# Side-chain recognition between a minibinder and a zinc-ribbon protein

The target was a transposase zinc-ribbon domain-containing protein from a Deltaproteobacteria bacterium.

Target sequence, possibly a single domain: MLYNKKQQNDYPLYEDMRRDPNENRCVELLRTIRWPEGVKCPRCGGEHIIKVGHIRVFPEHKRYYCSYCRYTFSDTSMTVFHGSRLSLHKWFDAIVLWTKGSSAMDIKNRLHVTYKTAWRIRHLLQEDTLAQEISQKLLKEN

Starting minibinder, 89 residues: SLAELRKELEKVRKEFEKVEIPAPVLLFDADEDYERLQWLYFEQGATEEQKEAARKERDALKAAIEKEYVPPQKPLDEMEAKVKAAEAQ

In silico complex, binder last:
């Protein structure tokens, strides 16, 4: 089956992400999904959040401090993305592939990772509600 | 009054925002570095001995940070406790 230009526009947010892999846009989407009313502490739900710079590996990702429970966290803390060397735009690509039923081999080839890493990614995405929410946002039709 | 306590708490919180809080940041970085190393070890098939050594190094680093650093949390904790007590009335 061949896609035409009209099918190319069915998923405008995912198509924009693919056309312009921009880590800032990806982390902003993640913030919108995780914290639609502003950043909250993922451990205690507290709303007094102090911005304390950016994480070293991905300067687009912010680091925060919750003064209520004294927990320091980032945009990816307490998610399946935490600690990964993969950028969010690669994770989002993997999420779309996983939603479409793609194999670990397809994920490996798209992301340029080892098969072992692709298998782990696919396993981590199973039953993950945040991944499902991201997929729904990325694949929202016109 | 509760309104005055909340105003004072906000003032104390703004003082913290002006000061870099090194221990929480250093503790976060130690954990972040450890998690990234564990991901790398998963890919490379590292031995359990290597994984345990990395965990011990992370724990030792965090203990050293906690031992040397006396966080300036006490005024914030005291003010938050006062506000929480007043809110319970």
């Amino acid at each position: 089956m061949l896609y035409n230009k009209k099918q190319q526009n069915d998923y405008p947010l995912y198509e924009d992400m693919r056309r312009d892999p921009n880590e800032n846009r990806c982390v902003e989407l993640l913030r919108t999904i995780r914290w639609p009313e502003g950043v909250k502490c993922p451990r205690c739900g507290g709303e007094h959040i102090i911005k304390v710079g950016h994480i070293r590996v991905f300067p687009e990702h912010k680091r925060y401090y919750c003064s209520y429970c004294r927990y320091t966290f980032s945009d990816t803390s307490m998610t399946v993305f935490h600690g990964s060397r993969l950028s969010l735009h690669k994770w989002f690509d993997a999420i779309v592939l996983w939603t479409k039923g793609s194999s670990a081999m397809d994920i490996k080839n798209r992301l340029h990772v080892t098969y072992k890493t692709a298998w782990r990614i696919r396993h981590l995405l199973q039953e993950d509600t945040l991944a499902q929410e991201i997929s729904q946002k990325l694949l929202k039709e016109n | 009054s509760l309104a005055e306590l909340r105003k004072e708490l906000e003032k104390v919180r703004k003082e913290f925002e002006k000061v870099e809080i090194p221990a929480p940041v250093l503790l976060f970085d130690a954990d972040e570095d450890y998690e990234r190393l564990q991901w790398l070890y998963f890919e490379q098939g590292a031995t359990e001995e290597q994984k345990e050594a990395a965990r011990k190094e992370r724990d030792a680093l965090k203990a050293a940070i906690e031992k040397e650093y006396v966080p300036p949390q006490k005024p914030l904790d005291e003010m938050e406790a006062k506000v929480k007590a007043a809110e319970a009335q």

All structures and binding outcomes described here were computational predictions, and none came from an assay.

## The middle and end of the binder's first helix

The first variant carried E32Q, at a glutamate in the binder's first helix that only grazed target I55, H82 and G83. With this mutation, the prediction ran, the binder may well have bound less avidly. No reliable pose emerged to explain the cost of exchanging an acid for an amide, and the starting design remained the current lead.

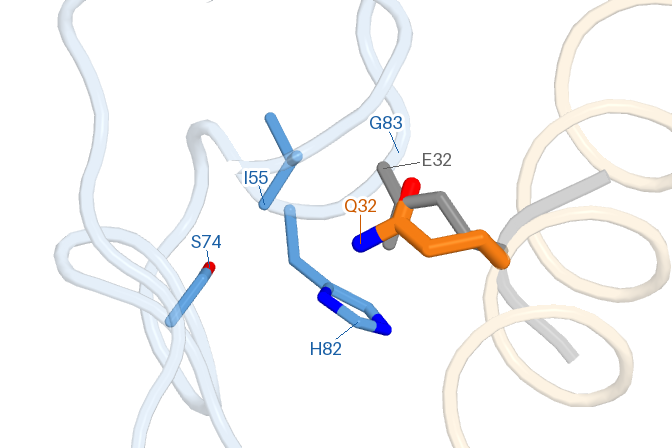
E32Q, with the old side chain in gray, the new one in orange and target I55, S74, H82 and G83 in blue. Only one of the repeated predictions is pictured each time, with dashes for its possible hydrogen bonds; the text goes by what most predictions agree on, which may be fewer bonds.

E35K+E43Y replaced two binder glutamates: E35 lay against target H82, and E43 hydrogen-bonded to target T117. Given this pair, the model expected diminished binding. The variant could not be placed with confidence. Losing negative charge beside an arginine-rich surface was a possible cause, though neither mutation was isolated.

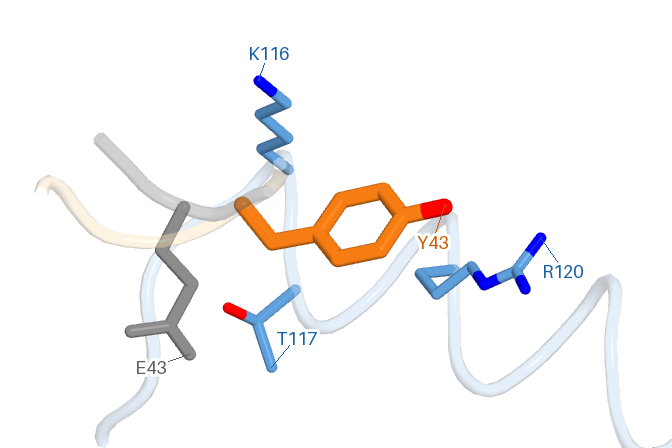
E43Y with target K116, T117 and R120.

E43K alone reversed the charge of the binder residue that bonded to target T117. Predicted affinity turned out lower. The pose was again uncertain, so repulsion from nearby target K116 and R120 was only a conjecture.

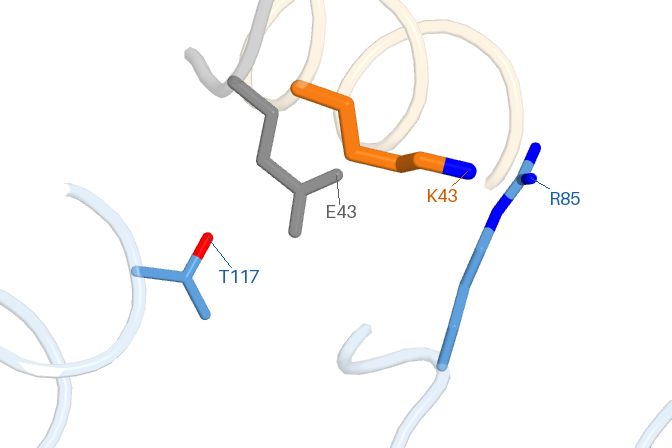
E43K laid onto the earlier design's pose, with target R85 and T117.

The next variant took E43Y by itself, exchanging the same partner of target T117 for an aromatic ring. With tyrosine installed, the design was predicted to prove an inferior binder. There was no dependable structure to inspect, but this mutation evidently did not need E35K to be unfavorable.

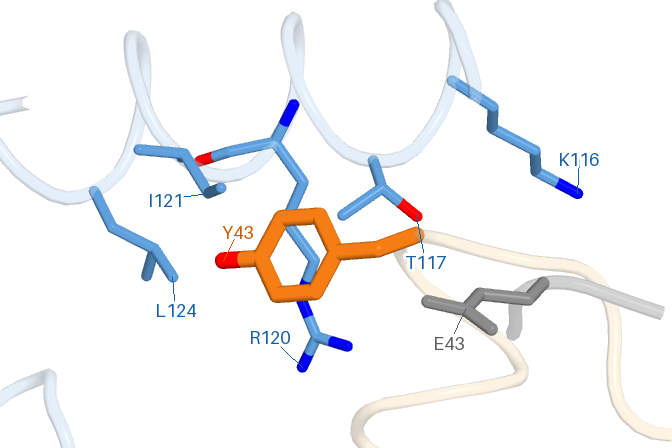
E43Y overlaid on the earlier pose, with target K116, T117, R120, I121 and L124.

F16R+E32R put arginines at two marginal contacts, where binder F16 brushed target I50 and binder E32 skirted target I55, H82 and G83. By the model's estimate, the variant may well have held the target less tightly. Its placement was unresolved, although added positive charge plausibly suited this basic surface poorly.

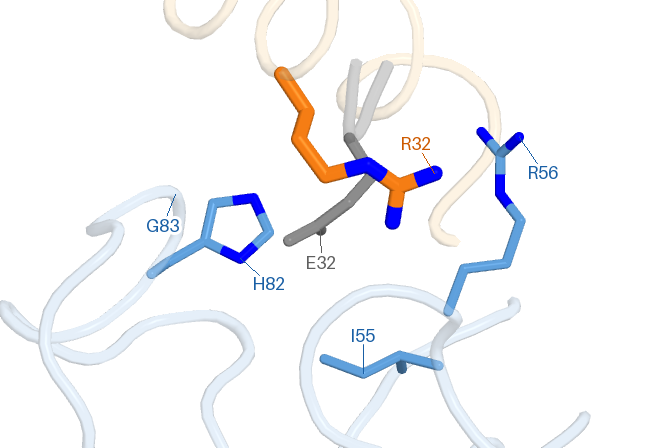
E32R superimposed on the earlier pose, with target I55, R56, H82 and G83.

F42L+Q73L altered two helices. Binder F42 rested against target K116 and R120, with a backbone hydrogen bond to that lysine, while Q73 in the binder's third helix touched target R70. Given both leucines, the model expected weaker binding. Without a trustworthy pose or single mutants, the loss could not be assigned, and the starting design was still the current lead.

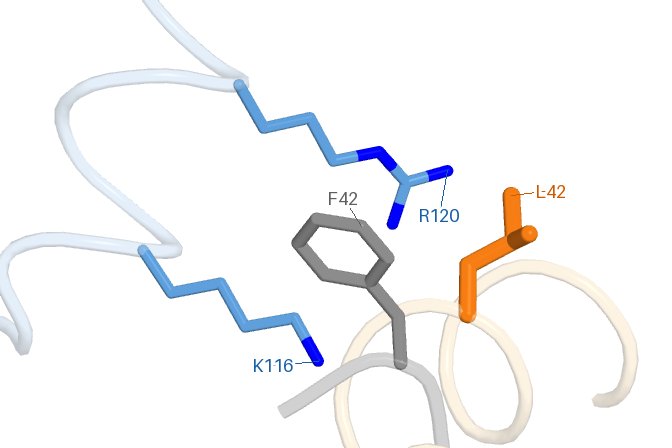
F42L laid onto the earlier pose, with target K116 and R120.

## The target's R85 loop and Y65 strand

R36Y replaced a binder arginine that lay against target V57 and G83 and hydrogen-bonded to the backbone of target S84. Computed affinity turned out higher, and the variant became the current lead.

The tyrosine settled against target R85, which also gained a salt bridge from binder D33. Binder F42 reached target W119 and binder E43 bonded to target T114, while binder I21 left target Y65 and binder D29 lost its bridge to target R63. A neutral ring probably made a better neighbor for the target's R85 than another arginine had.

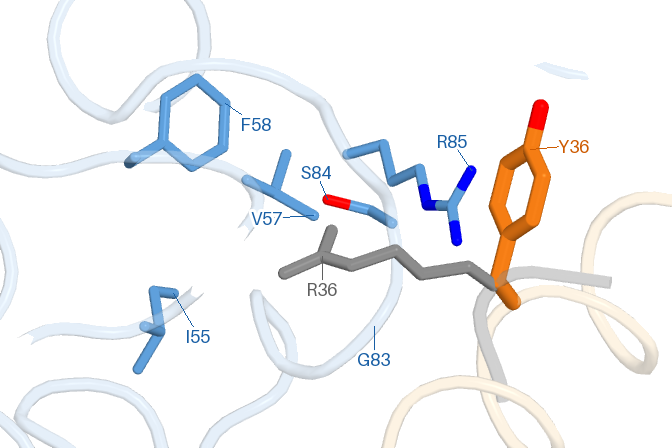
R36Y with target V57, G83, S84 and R85 among the surrounding residues.

K14E+P24R was built on that design. Binder K14 had no lasting target contact, whereas binder P24 touched target Y65 and made a backbone hydrogen bond to target T72. With the pair installed, the design was predicted to prove a far superior binder, and both mutations passed into the current lead.

Binder R24 lay along target Y65 and R70, despite the latter's like charge, and E14 stayed out of contact. Binder E20 and I21 gained packing against target Y65, with I21 also reaching target V52. Removing a proline may have let the helix seat better, but a contribution from the charge reversal at position 14 could not be excluded.

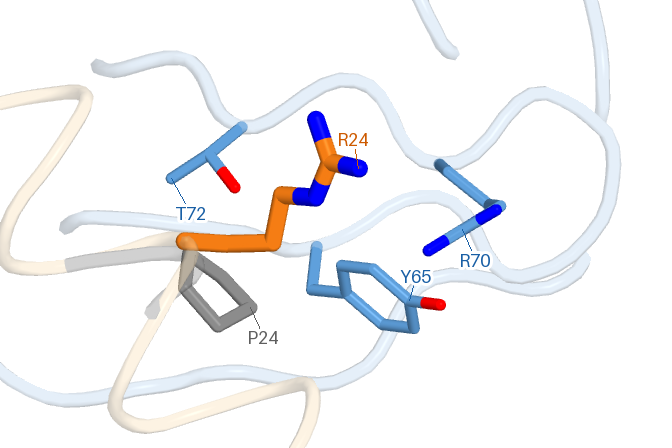
P24R with target Y65, R70 and T72.

In Y36W+E43R, the outgoing tyrosine had leaned on target S84 and R85, and the glutamate had hydrogen-bonded to target T114 and T117, with a backbone bond to target K116. As modelled, the binder may well have bound much as before, so the current lead stood. Binder W36 kept the tyrosine's partners, and R43 retained only packing against target T114. Binder W39 gained a bond to the backbone of target H82, while binder D29 lost its backbone bond to target R56. Either the lost bonds mattered little or the changes offset each other.

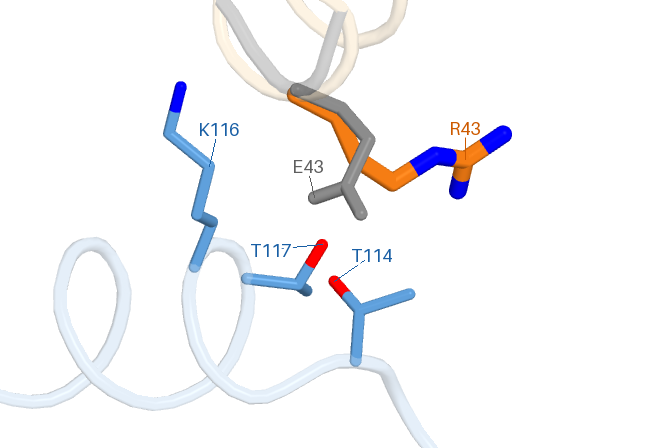
E43R with target T114, K116 and T117.

F16H changed a binder ring that now just skimmed target Y65 and R70. Given histidine, the model expected essentially unaltered binding, and the mutation was not kept. The new side chain made no persistent contact, suggesting that the phenylalanine contributed little in this design.

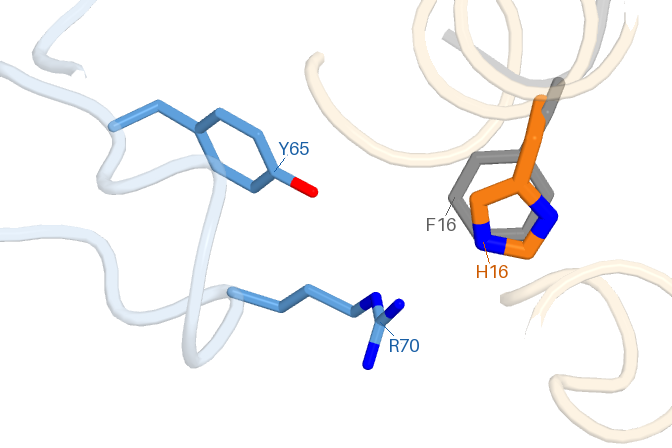
F16H with target Y65 and R70.

## The target's arginines and the patch around I55

D33E lengthened the binder acid that bridged target R56 and R85. Predicted affinity turned out about the same, leaving the current lead in place. Glutamate preserved both salt bridges, although binder D29 lost its contacts with target R56. Charge seemed to be served by either length at position 33.

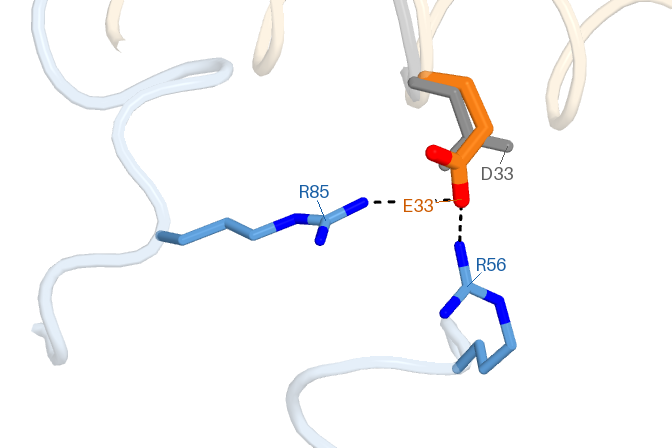
D33E with target R56 and R85.

D29K reversed a binder charge that engaged target R56 through a salt bridge, packing and a backbone hydrogen bond. With lysine installed, the design was expected to prove a far inferior binder, and it was set aside.

The lysine lay against the like charge of target R63. Binder F28 lost target S74, binder E32 its hydrogen bond to target H82, and binder D33 its bridge to target R85. Turning attraction into repulsion probably unsettled this whole stretch of helix.

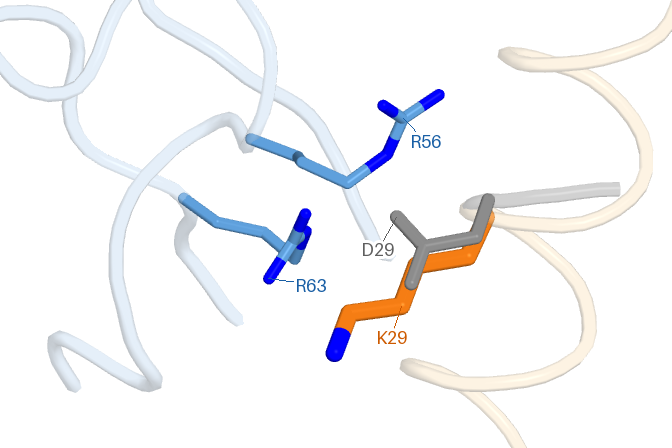
D29K with target R56 and R63.

E20D+E32L shortened one binder acid and made another position hydrophobic. E20 had packed against and hydrogen-bonded to target Y65 while bridging target R70, and E32 had both touched and bonded to target H82. According to the calculation, the binder may well have bound more avidly, and this variant became the current lead.

Binder D20 kept the glutamate's interactions, and L32 met target I55. Binder F28 gained target H82, and binder Y36 gained target V57 and G83. In exchange, binder D29 lost its backbone bond to target R56, D33 its bridge to target R85, and F42 its contact with target W119. Better nonpolar packing around the leucine was a plausible explanation, but neither mutation was tested alone.

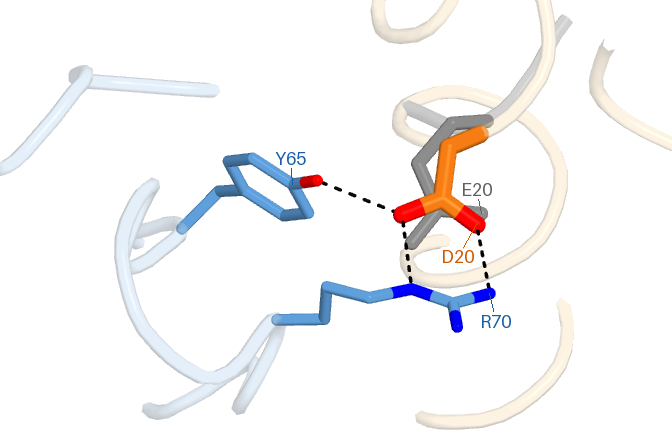
E20D with target Y65 and R70.

F28M replaced a binder ring nestled among target I55, R63, T72, F73 and H82. Given methionine, the model expected binding that was largely unchanged, and phenylalanine was retained. Methionine kept target R63, T72 and F73 and traded the other two for S74, while binder E35 gained target G83. A flexible hydrophobic chain apparently filled this site about as well as a ring.

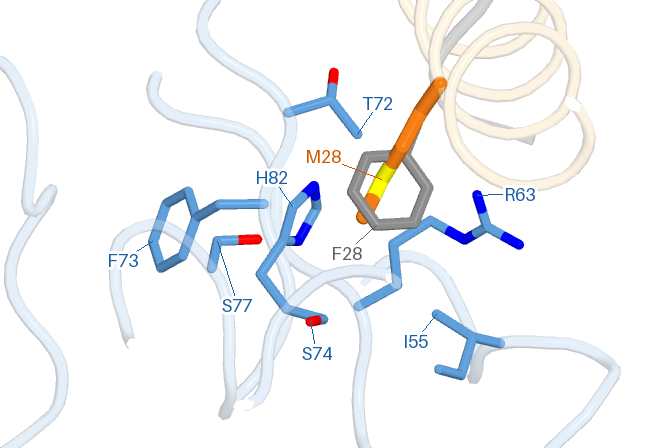
F28M with target I55, R63, T72, F73, S74, S77 and H82.

## The flanks at target R70 and K116

F16D+Y36L removed two binder rings. F16 by now rested on target R70, and Y36 on target V57, G83 and R85. Modelled affinity turned out lower, and the current lead was kept.

The aspartate formed a salt bridge with target R70, and the leucine kept the tyrosine's partners. Binder D20 gained packing against target R70, binder V25 lost target R63, and binder W39 exchanged target L124 for R85. Broad rings may have covered the arginines better than smaller side chains could, though the cost could not be divided between the mutations.

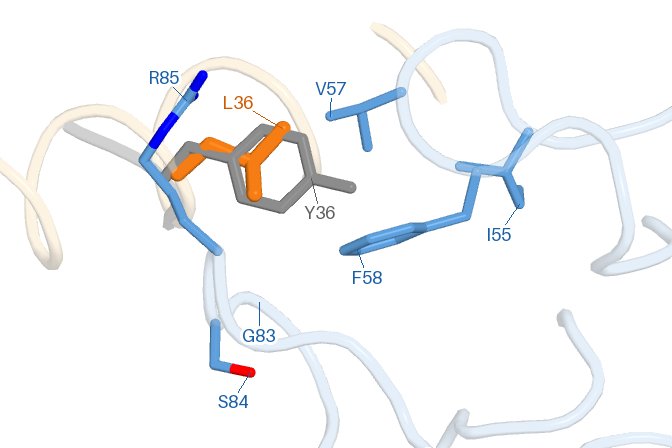
Y36L with target V57, G83, S84 and R85 among its neighbors.

R24I+F42I introduced two β-branched residues. Binder R24 had lain on target Y65 near R70, and binder F42 on target K116 and R120, with a backbone bond to the lysine. With both installed, the design was computed to be a much poorer binder and was not carried forward.

Binder I24 touched target Y65 and T72, but I42 kept only target R120. Binder F16 shifted from target R70 to Y65, which lost its contact with binder E17 and its hydrogen bond to binder D20. Both ends of the interface were disturbed, perhaps because branching close to the backbone fitted this helix poorly.

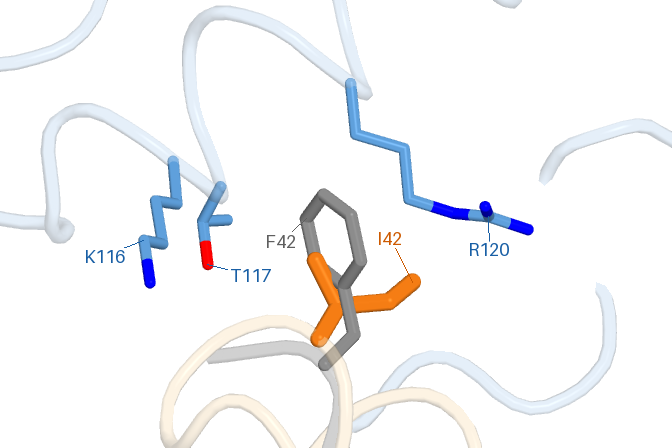
F42I with target K116, T117 and R120.

E43A trimmed away the binder carboxylate that bonded to target T117. In the prediction, the binder may well have bound about as before, and the current lead stayed. Alanine only brushed target T114, K116 and T117, while binder E35 and W39 gained target G83, and W39 also reached target I121. The hydrogen bond appeared dispensable here, so the earlier penalties for lysine and tyrosine may have reflected the incoming side chains or a less forgiving starting design.

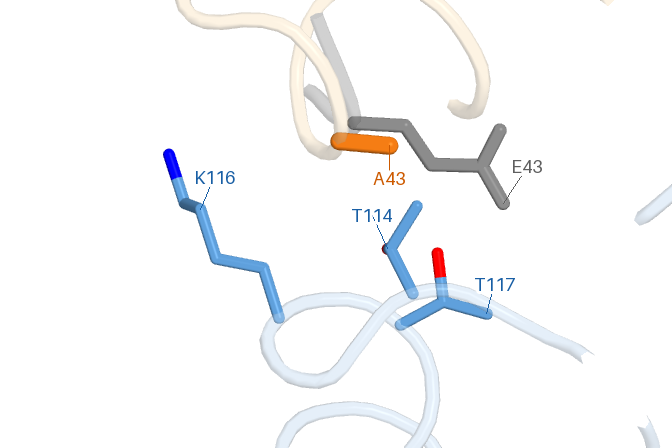
E43A with target T114, K116 and T117.

D29E+F42Y modified the binder aspartate now bridging target R63 and the ring lying against target K116 and R120. Given the pair, the model expected much the same binding, and neither mutation was adopted. Both new residues reproduced the old contacts, and binder W39 gained target G83. Preserving the acid and the aromatic ring probably sufficed.

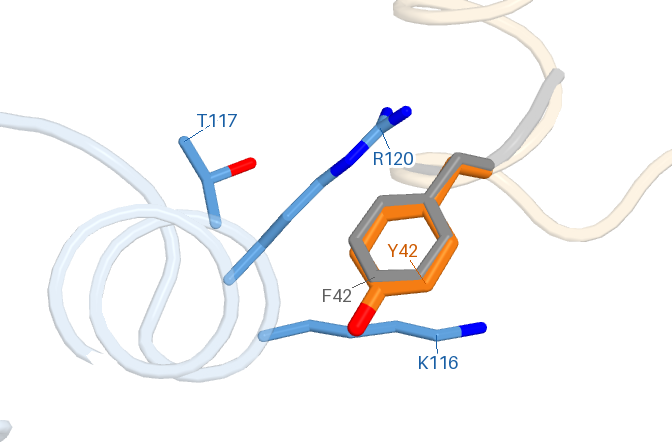
F42Y with target K116, T117 and R120.

F16E put an acid in place of the binder ring resting on target R70. Predicted affinity turned out lower. The glutamate formed a salt bridge with that arginine, but an ion pair at the edge of the interface may have been worth less than the lost packing. This agreed with F16D+Y36L, whereas the tolerated F16H had kept a ring and was made when the position was scarcely engaged.

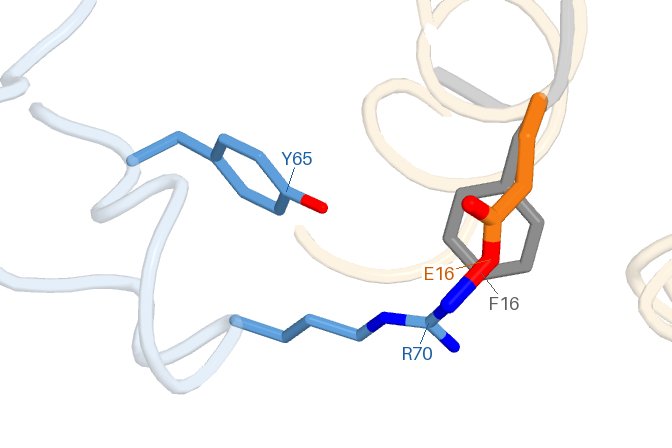
F16E with target Y65 and R70.

## The whole interface

The best design carried K14E+E20D+P24R+E32L+R36Y. It was predicted to bind far better than the starting design, and its interface was modelled with confidence.

Final sequence: SLAELRKELEKVREEFEKVDIPARVLLFDADLDYEYLQWLYFEQGATEEQKEAARKERDALKAAIEKEYVPPQKPLDEMEAKVKAAEAQ

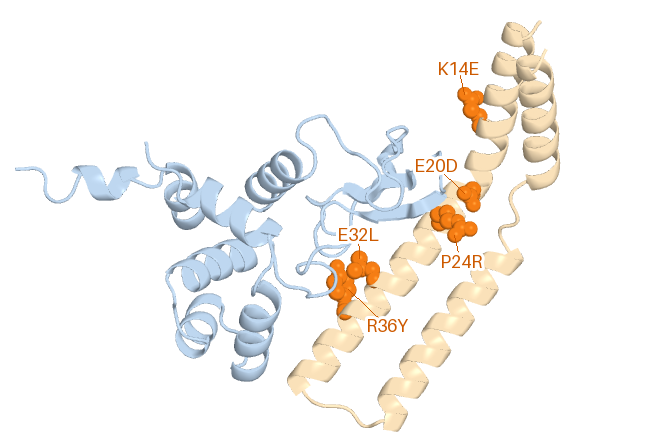
The final complex, with the target in pale blue, the binder in pale orange and side chains that differ from the start as orange spheres.

The predictions favored one long binder helix offering acids to the target's arginines, with hydrophobic side chains between them. Binder D20, D29 and D33 paired with target R70, R63 and R56, respectively. Either acid appeared acceptable at positions 29 and 33, whereas lysine at 29 was strongly disfavored.

For packing, the predictions favored phenylalanine or methionine at binder position 28, against target R63, T72 and F73. They also favored aromatic rings at binder positions 16, 36 and 42, facing target R70, R85 and the K116–R120 pair, although the evidence at 42 came only from double mutations. Binder R24 beside target Y65 and L32 beside target I55 were likewise supported only as members of pairs. Binder I21 and V25 covered target V52, and binder W39 sat among target S84, W91, R120 and L124, but these three were never varied.

The changes to avoid, by these predictions, were positive charge at binder position 29, an acid at 16 and, less certainly, a branched aliphatic residue at 42. Glutamine at 32 and lysine or tyrosine at 43 were disfavored in the starting design, although position 43 needed no more than alanine in the final one.